Scientist: The target is the pyridoxamine 5'-phosphate oxidase N-terminal domain-containing protein from Bacillota.

Target sequence: MVISKEIKAVIEDSAFLTLVTVGADGTPHPIIAGKGEVIDDTVVFGIYKMEITQKNLATNINAWVVGATMNDSPEGYRLTGTAAVKDKQLIFTPTKVDALI

Starting minibinder: SKKEEYRFIAEAAARIMFWFQYSYQILLNPKEKYKEYIKNGFAEPYKKDSKYVPDIPDSIINALLKIFDESDSLSKEEIKKRLDKIVDYLSND

Predicted starting complex, target first:
């Protein structure tokens, strides 16, 4: 299990999440993906446009999700994993987590 | 390898976006001791022309930096309005 209770709290409490994908030329493409819901060990996003993001995922499924909160103390996590579109949702499956602060 | 290189670049871009996420929060609920630190976390890679920066236009970067520079003279409502325009740009993929 990659998403602990602490990581889940940061992901779901963030005002918005960043989702990073990589273009065919290796260019990182970040978007603000809005709110994400932690379901089991995944982060699920509703799809708002995401045209370039979906194009990138068609040739490279690797993705990164960033959550950040500033409650009692700064907390921030970068999740490394893969993403796929299913049932008009983007489902991100993490394999690694790094604390950013 | 080439496969590992793009991963490093994407991870660095994600860290830059982490500083944008914090910029949003710190400008709306100021903790003055963090303000310059967070601004520099976002801005310094662009100043050094790092290959690790995400594909964000200079106009968006400069808009965020201008909010930092003017934040002491702006209302919270005006700061949020300007930040939300940047968020809208970054959401409109």
């Amino acid at each position: 299990m990659v998403i602990s209770k602490e990581i889940k709290a940061v992901i779901e409490d963030s005002a918005f999440l960043t989702l990073v994908t990589v273009g065919a030329d290796g260019t990182p493409h970040p978007i603000i993906a809005g709110k994400g819901e932690v379901i089991d060990d995944t982060v699920v996003f509703g799809i708002y446009k995401m045209e370039i993001t979906q194009k990138n995922l068609a040739t490279n499924i690797n993705a990164w999700v960033v959550g950040a909160t500033m409650n009692d103390s700064p907390e921030g996590y970068r999740l490394t994993g893969t993403a796929a579109v299913k049932d008009k949702q983007l489902i991100f499956t993490p394999t690694k987590v790094d604390a950013l602060i | 390898s080439k496969k590992e290189e793009y991963r490093f670049i994407a991870e660095a871009a994600a860290r830059i976006m982490f500083w944008f996420q914090y910029s949003y929060q710190i400008l709306l609920n100021p903790k003055e001791k963090y303000k310059e630190y967070i601004k520099n976390g976002f801005a310094e890679p662009y100043k050094k022309d790092s290959k690790y920066v995400p594909d964000i236009p200079d106009s968006i970067i400069n808009a965020l930096l201008k909010i930092f520079d003017e934040s002491d003279s702006l209302s919270k409502e005006e700061i949020k309005k300007r930040l939300d325009k940047i968020v809208d740009y970054l959401s409109n993929d």

All structures and binding outcomes here are computed rather than measured.

Is the binder's E11→M variant stronger or weaker than the starting design?

Colleague: Much weaker, by prediction. Like the glutamate, methionine in helix 1 lies against the target's W64 and R78 and keeps a backbone hydrogen bond to R78. The contacts don't explain the drop, but losing a negative charge beside that arginine may. The starting design stays as the current lead.

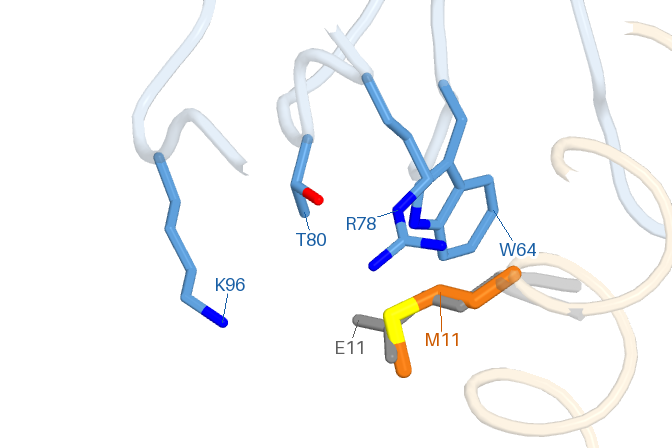
E11→M near the target's W64 and R78, with the old side chain gray, the new one orange and target residues blue. Only one of the repeated predictions is pictured each time, with dashes for its possible hydrogen bonds; the discussion ignores those that don't recur across predictions.

Scientist: How does P54→L with D93→I look for binding?

Colleague: Unremarkable, with predicted binding about unchanged. Loop position 54 lets go of the target's P30. The binder's terminal D93 hydrogen-bonds to the target's H29, E51, I52 and T53, whereas isoleucine reaches only H29. That network may matter less than its size suggests.

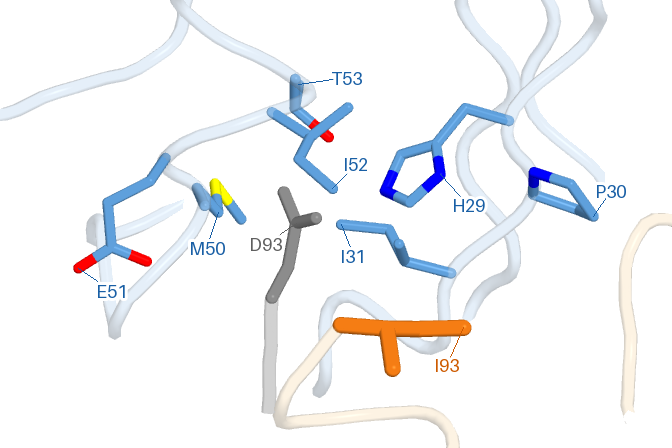
D93→I beside the target's H29, E51, I52 and T53.

Scientist: Does A10→Y outperform the current lead?

Colleague: No, it is predicted to underperform. Alanine in helix 1 rests on the target's W64. Tyrosine also reaches the target's V22, G26 and P28, hydrogen-bonding to the G26 backbone, but the binder's Y6 loses its hold on target residues V22, N60 and N62. The large ring probably crowds its neighbor.

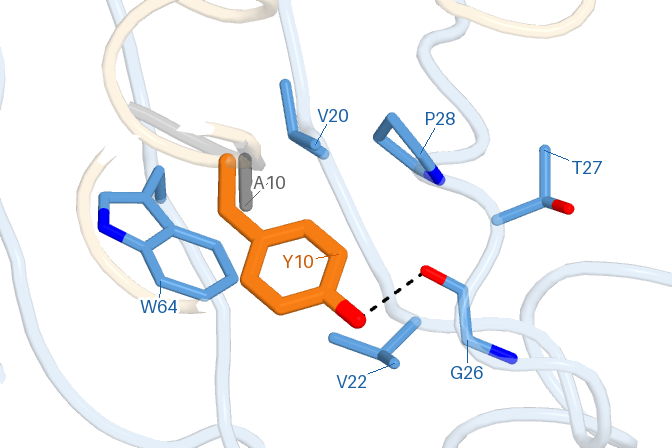
A10→Y among the target's V22, G26, P28 and W64.

Scientist: What's the verdict on F18→E with L90→I?

Colleague: Unfavorable: far weaker predicted binding. F18 in helix 1 sits among the target's V66, A68, G76, L100 and I101, while L90 in helix 4 pairs its backbone with the target's I32. The variant can't be placed reliably, so its contacts are unknown. A charge in that hydrophobic pocket is the likelier problem, though the mutations aren't separated.

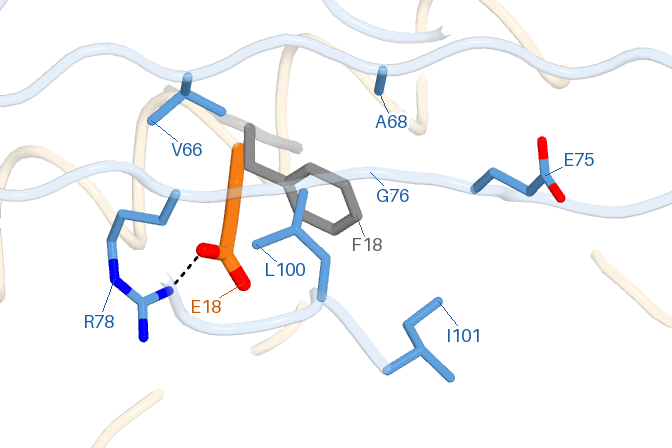
F18→E with the target's V66, A68, L100 and I101.

Scientist: What happens to binding with D55→K and V87→M?

Colleague: It is expected to fall sharply. Lysine at loop position 55 loses the hydrogen bond to the target's H29 and lies along its T27 and P28. Methionine in helix 4 meets the target's F16 and I32, just as valine does. Either the charge reversal or the longer side chain at 87 could be responsible.

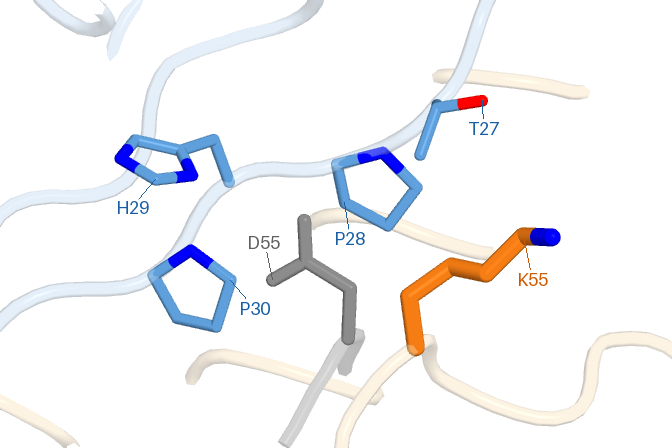
D55→K near the target's T27, P28 and H29.

Scientist: Is the variant with Q25→S and D93→Q stronger or weaker than the current lead?

Colleague: Weaker, as modelled. Q25 in helix 1 hydrogen-bonds to the target backbone at A68 and M70, while the shorter serine only grazes M70. Glutamine at 93 holds just a backbone hydrogen bond to the target's H29. Both sites lose polar contacts, so neither can take the blame alone.

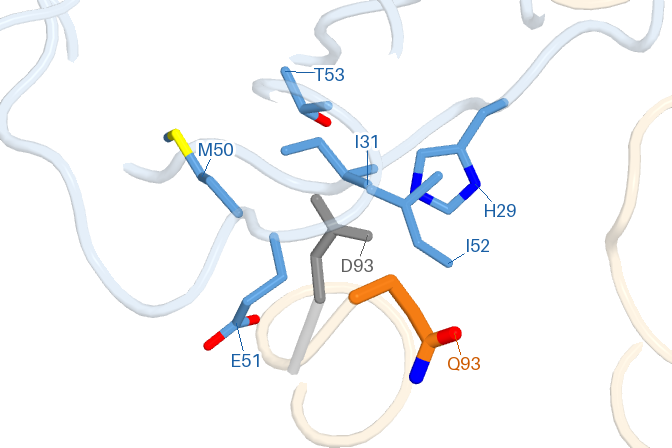
D93→Q beside the target's H29, E51, I52 and T53.

Scientist: How does D55→N look?

Colleague: Predicted binding hardly moves. Asparagine still touches the target's T27 but drops the hydrogen bond to its H29. That bond and the negative charge both seem dispensable, which suggests that the earlier D55→K pair suffers from the lysine itself, from V87→M, or from both.

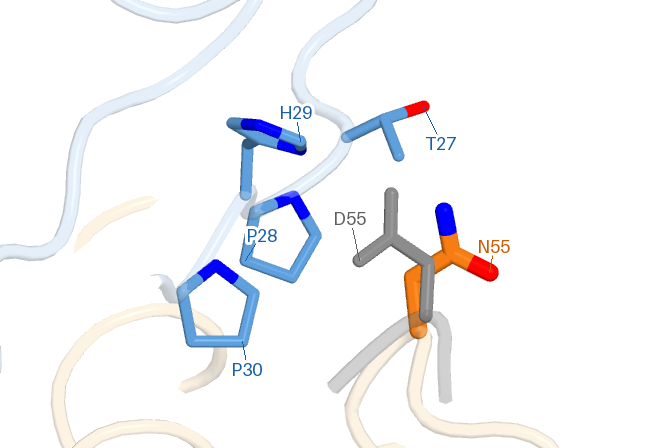
D55→N near the target's T27 and H29.

Scientist: Does F18→Y outperform the current lead?

Colleague: No, it underperforms in the prediction. Tyrosine fills the same pocket and adds a hydrogen bond to the backbone of the target's L100, while the binder's R15 loses its own bond there. Burying a hydroxyl means stripping away its water, and an exchange of bonds may not repay that cost.

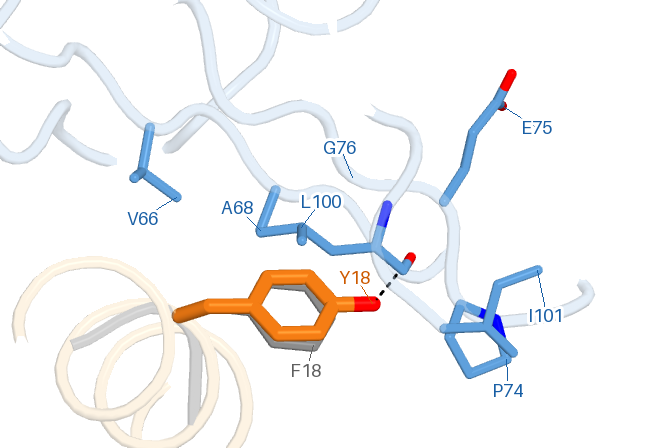
F18→Y among the target's V66, A68, G76, L100 and I101.

Scientist: What's the verdict on I9→K with I56→M?

Colleague: Favorable: stronger predicted binding, and both mutations enter the current lead. Lysine in helix 1 leans on the target's P28 as isoleucine does, and loop position 56 has no stable target contact either way. The contacts don't explain the gain or show which mutation supplies it.

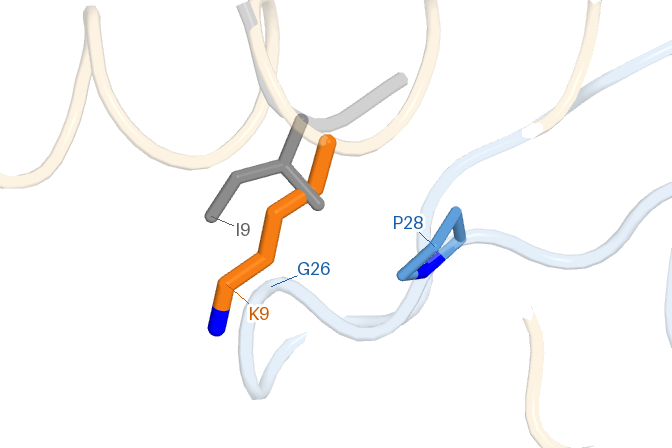
I9→K next to the target's G26 and P28.

Scientist: What happens to binding with M17→L and D93→Q?

Colleague: It is predicted to drop steeply. M17 in helix 1 spans the target's T18, P30 and I32, and the shorter, branched leucine misses I32. Glutamine at 93 touches the target's H29 and I31 without the aspartate's hydrogen bonds. Both variants containing D93→Q fare poorly, but each has a second mutation that could contribute.

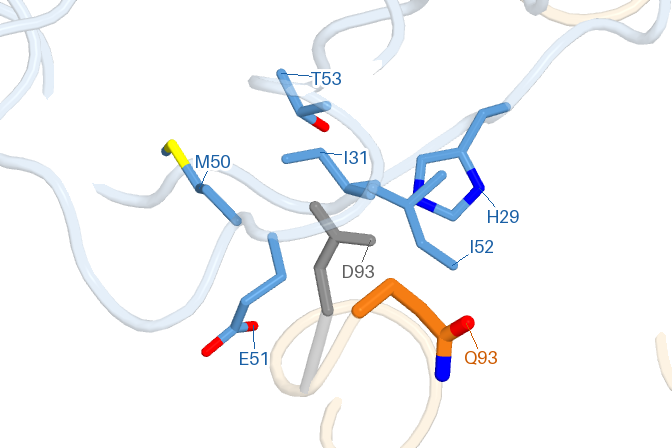
D93→Q with the target's H29, I31 and I52.

Scientist: Is Y22→L a stronger or weaker binder than the current lead?

Colleague: Stronger, by prediction, so it is carried forward. Leucine in helix 1 keeps the target's A68, T69 and P74, giving up M70, I101 and hydrogen bonds to the T69 and E75 backbone. Nearby, the binder's Y24 gains the target's A15, and its K31 gains the target's M70. A smaller side chain may let these neighbors settle closer.

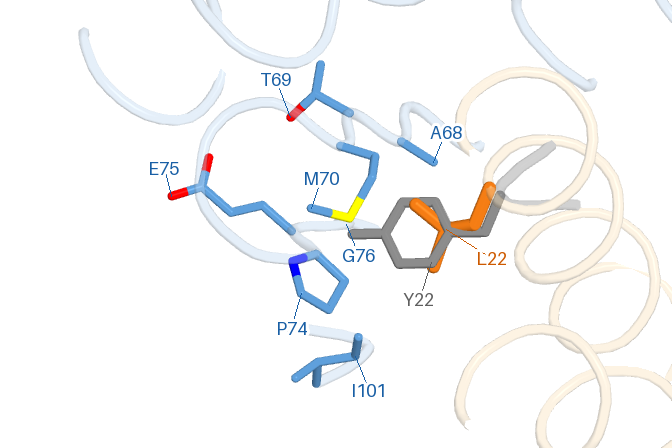
Y22→L against the target's A68, T69, M70 and P74.

Scientist: How does A14→G with L22→F look?

Colleague: Poor; modelled binding deteriorates. Glycine in helix 1 loses alanine's contact with the target's R78 and only brushes its V20 and V66. Phenylalanine adds the target's M70 and E75, but the new contacts of binder Y24 and K31 disappear. Glycine may loosen the helix, or the ring may undo the closer fit.

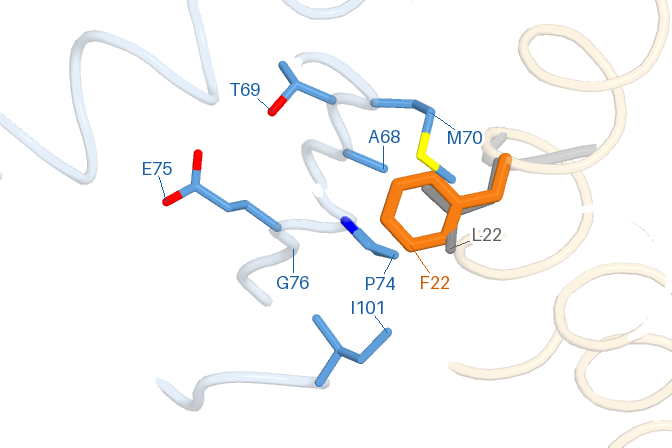
L22→F against the target's A68, M70, P74 and E75.

Scientist: Does A14→L with Y52→F outperform the current lead?

Colleague: No, it is expected to underperform. Leucine keeps the target's R78 and adds its W64 and V66, while position 52 in helix 2 loses a faint touch on the target's P28. Leucine may be too bulky despite its extra contacts, although Y52→F can't be excluded as the cause.

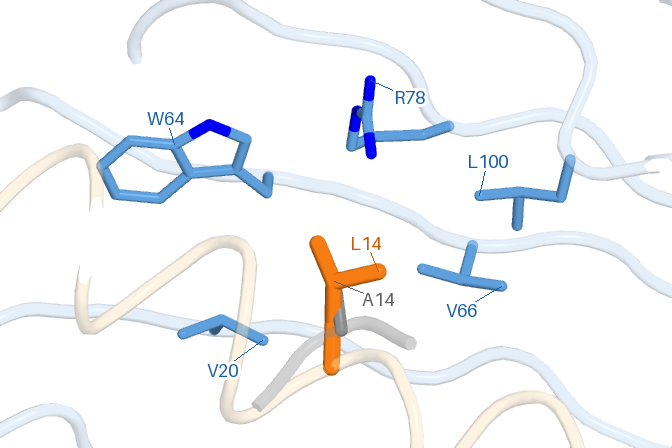
A14→L among the target's W64, V66 and R78.

Scientist: What's the verdict on D49→N with D93→N?

Colleague: Indifferent: no real change in predicted binding. Position 49 in helix 2 makes no lasting target contact before or after. Asparagine at 93 loses the hydrogen-bond network and merely skims the target's H29, I31 and I52. As with isoleucine, the network looks dispensable, so its loss alone is unlikely to explain the glutamine variants.

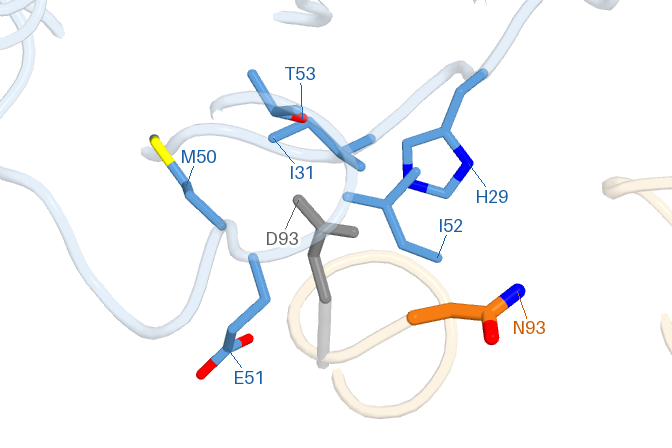
D93→N beside the target's H29, I31 and I52.

Scientist: What happens to binding in the L90→F variant?

Colleague: It is expected to stay put. Phenylalanine keeps both the packing and the backbone pairing with the target's I32, and adds its I31. A few contacts with the target's T27 and P30 lapse elsewhere. Backbone pairing needs no particular side chain, which may explain the tolerance.

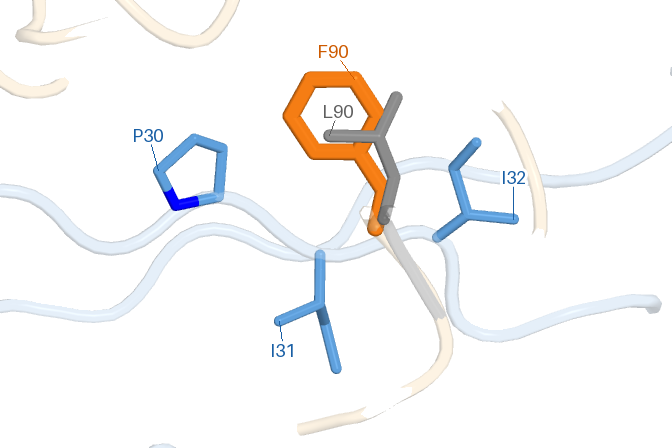
L90→F alongside the target's I31 and I32.

Scientist: Is the variant with Y6→E and P45→T stronger or weaker?

Colleague: Stronger, as computed, and both join the current lead. Y6 in helix 1 touches the target's V22, G26 and W64 and hydrogen-bonds to its N62; glutamate keeps V22 and bonds to the target's N60 instead. Position 45 in helix 2 has no consistent contact either way.

Elsewhere, the binder's E11 gains a salt bridge to the target's R78, and binder A13 and Y37 reach target V20 and I101, respectively. Removing the ring or replacing a helical proline might improve how the binder sits, but neither change is isolated.

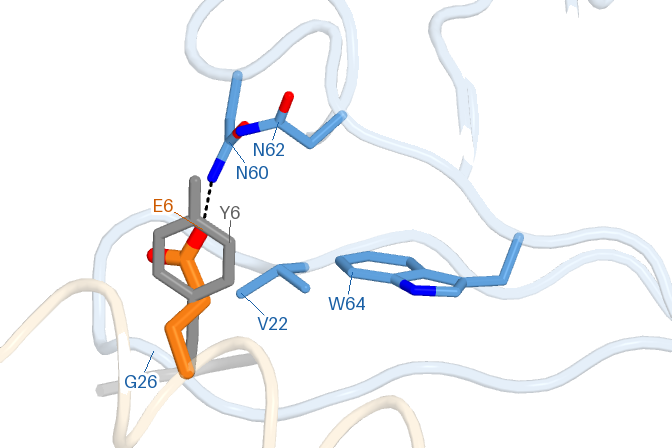
Y6→E near the target's V22, N60, N62 and W64.

Scientist: How does Q25→R with M56→E look?

Colleague: Much the same in predicted binding. Arginine trades glutamine's bonds to the target's A68 and M70 backbone for a salt bridge with target D13 and hydrogen bonds to target D13 and N71. Position 56 grazes the target's P30 either way. Gains and losses may cancel, and the current lead stands.

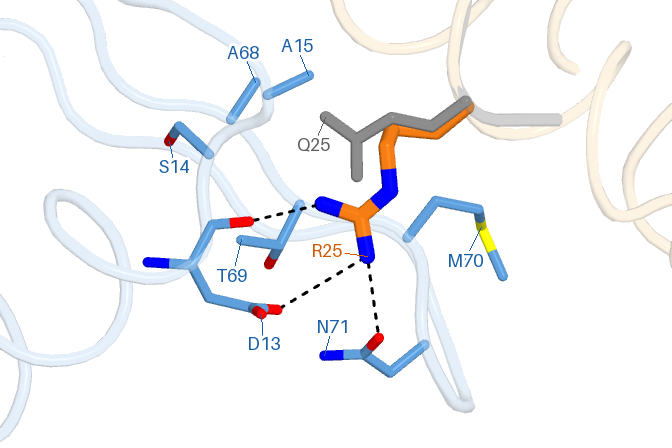
Q25→R with the target's D13, A68, M70 and N71.

Scientist: Does Q25→T with Y52→R outperform the current lead?

Colleague: No, they are predicted to perform alike. Threonine rests on the target's M70 without glutamine's hydrogen bonds, and position 52 stays at the fringe of the target's P28. Arginine and threonine at 25 both meet M70 more fully than serine does, so packing may substitute for those bonds, though each comes with another mutation.

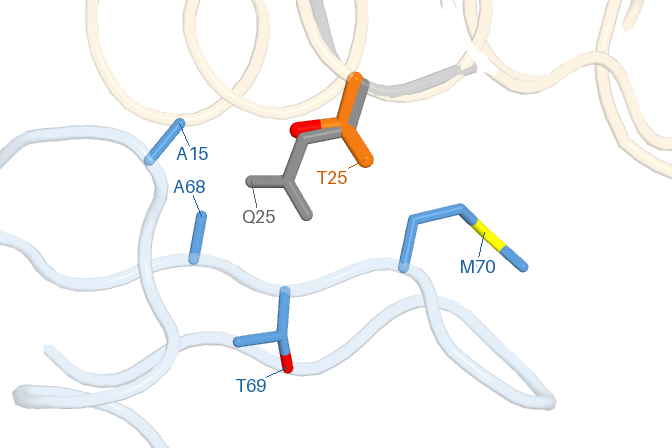
Q25→T near the target's A68, T69 and M70.

Scientist: What's the verdict on M17→F with L90→Y?

Colleague: Neutral, with no real change predicted, so neither is kept. Phenylalanine spans the target's T18, P30 and I32 as methionine does, and tyrosine preserves the packing and backbone pairing with I32. Reaching I32 from position 17, which leucine fails to do, may be what matters.

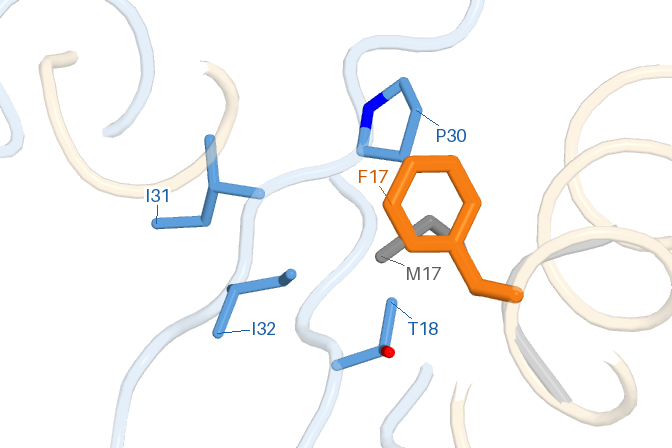
M17→F against the target's T18, P30 and I32.

Scientist: Which design comes out best overall?

Colleague: The one carrying Y6→E, I9→K, Y22→L, P45→T and I56→M. It is predicted to bind far better than the start, with a confidently modelled interface.

Final sequence: SKKEEERFKAEAAARIMFWFQLSYQILLNPKEKYKEYIKNGFAETYKKDSKYVPDMPDSIINALLKIFDESDSLSKEEIKKRLDKIVDYLSND

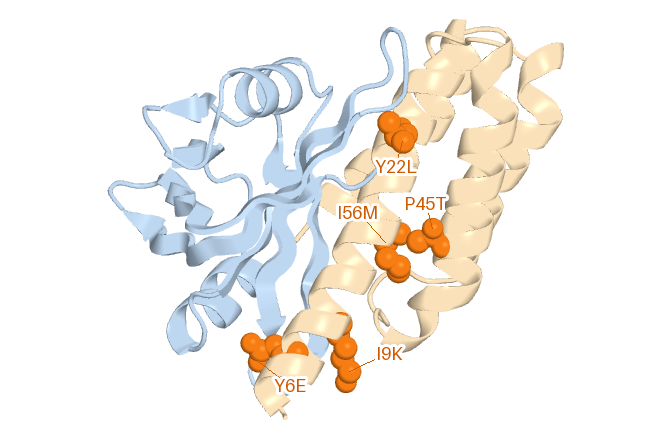
The final complex, with the target pale blue, the binder pale orange and side chains that differ from the start as orange spheres.

Scientist: So what does this target want from a binder?

Colleague: The predictions favor an interface carried by helix 1, with a hydrophobic center. That means phenylalanine at 18 in the pocket around the target's V66, A68 and L100, methionine or phenylalanine at 17 reaching the target's I32, and leucine rather than tyrosine at 22. They also favor glutamate at 11 beside the target's R78, and small alanines at 10 and probably 14. The binder's Q21 hydrogen-bonds to the target's T18, and its F20 and Y24 cover the target's F16, though no variant tests them. E6 with T45, and K9 with M56, are supported only as pairs.

The edges look more forgiving. Position 90 pairs with the target's I32 as leucine, phenylalanine or tyrosine, and positions 25, 55 and 93 can give up their original hydrogen bonds with some replacements.

The predictions disfavor methionine at 11, a large ring at 10 and a hydroxyl at 18. From paired mutations, and so less surely, they also argue against charge at 18, glycine or leucine at 14, leucine at 17, glutamine at 93, and lysine at 55 together with methionine at 87. Side chains that fit their site and leave room for their neighbors appear to count for more than added contacts.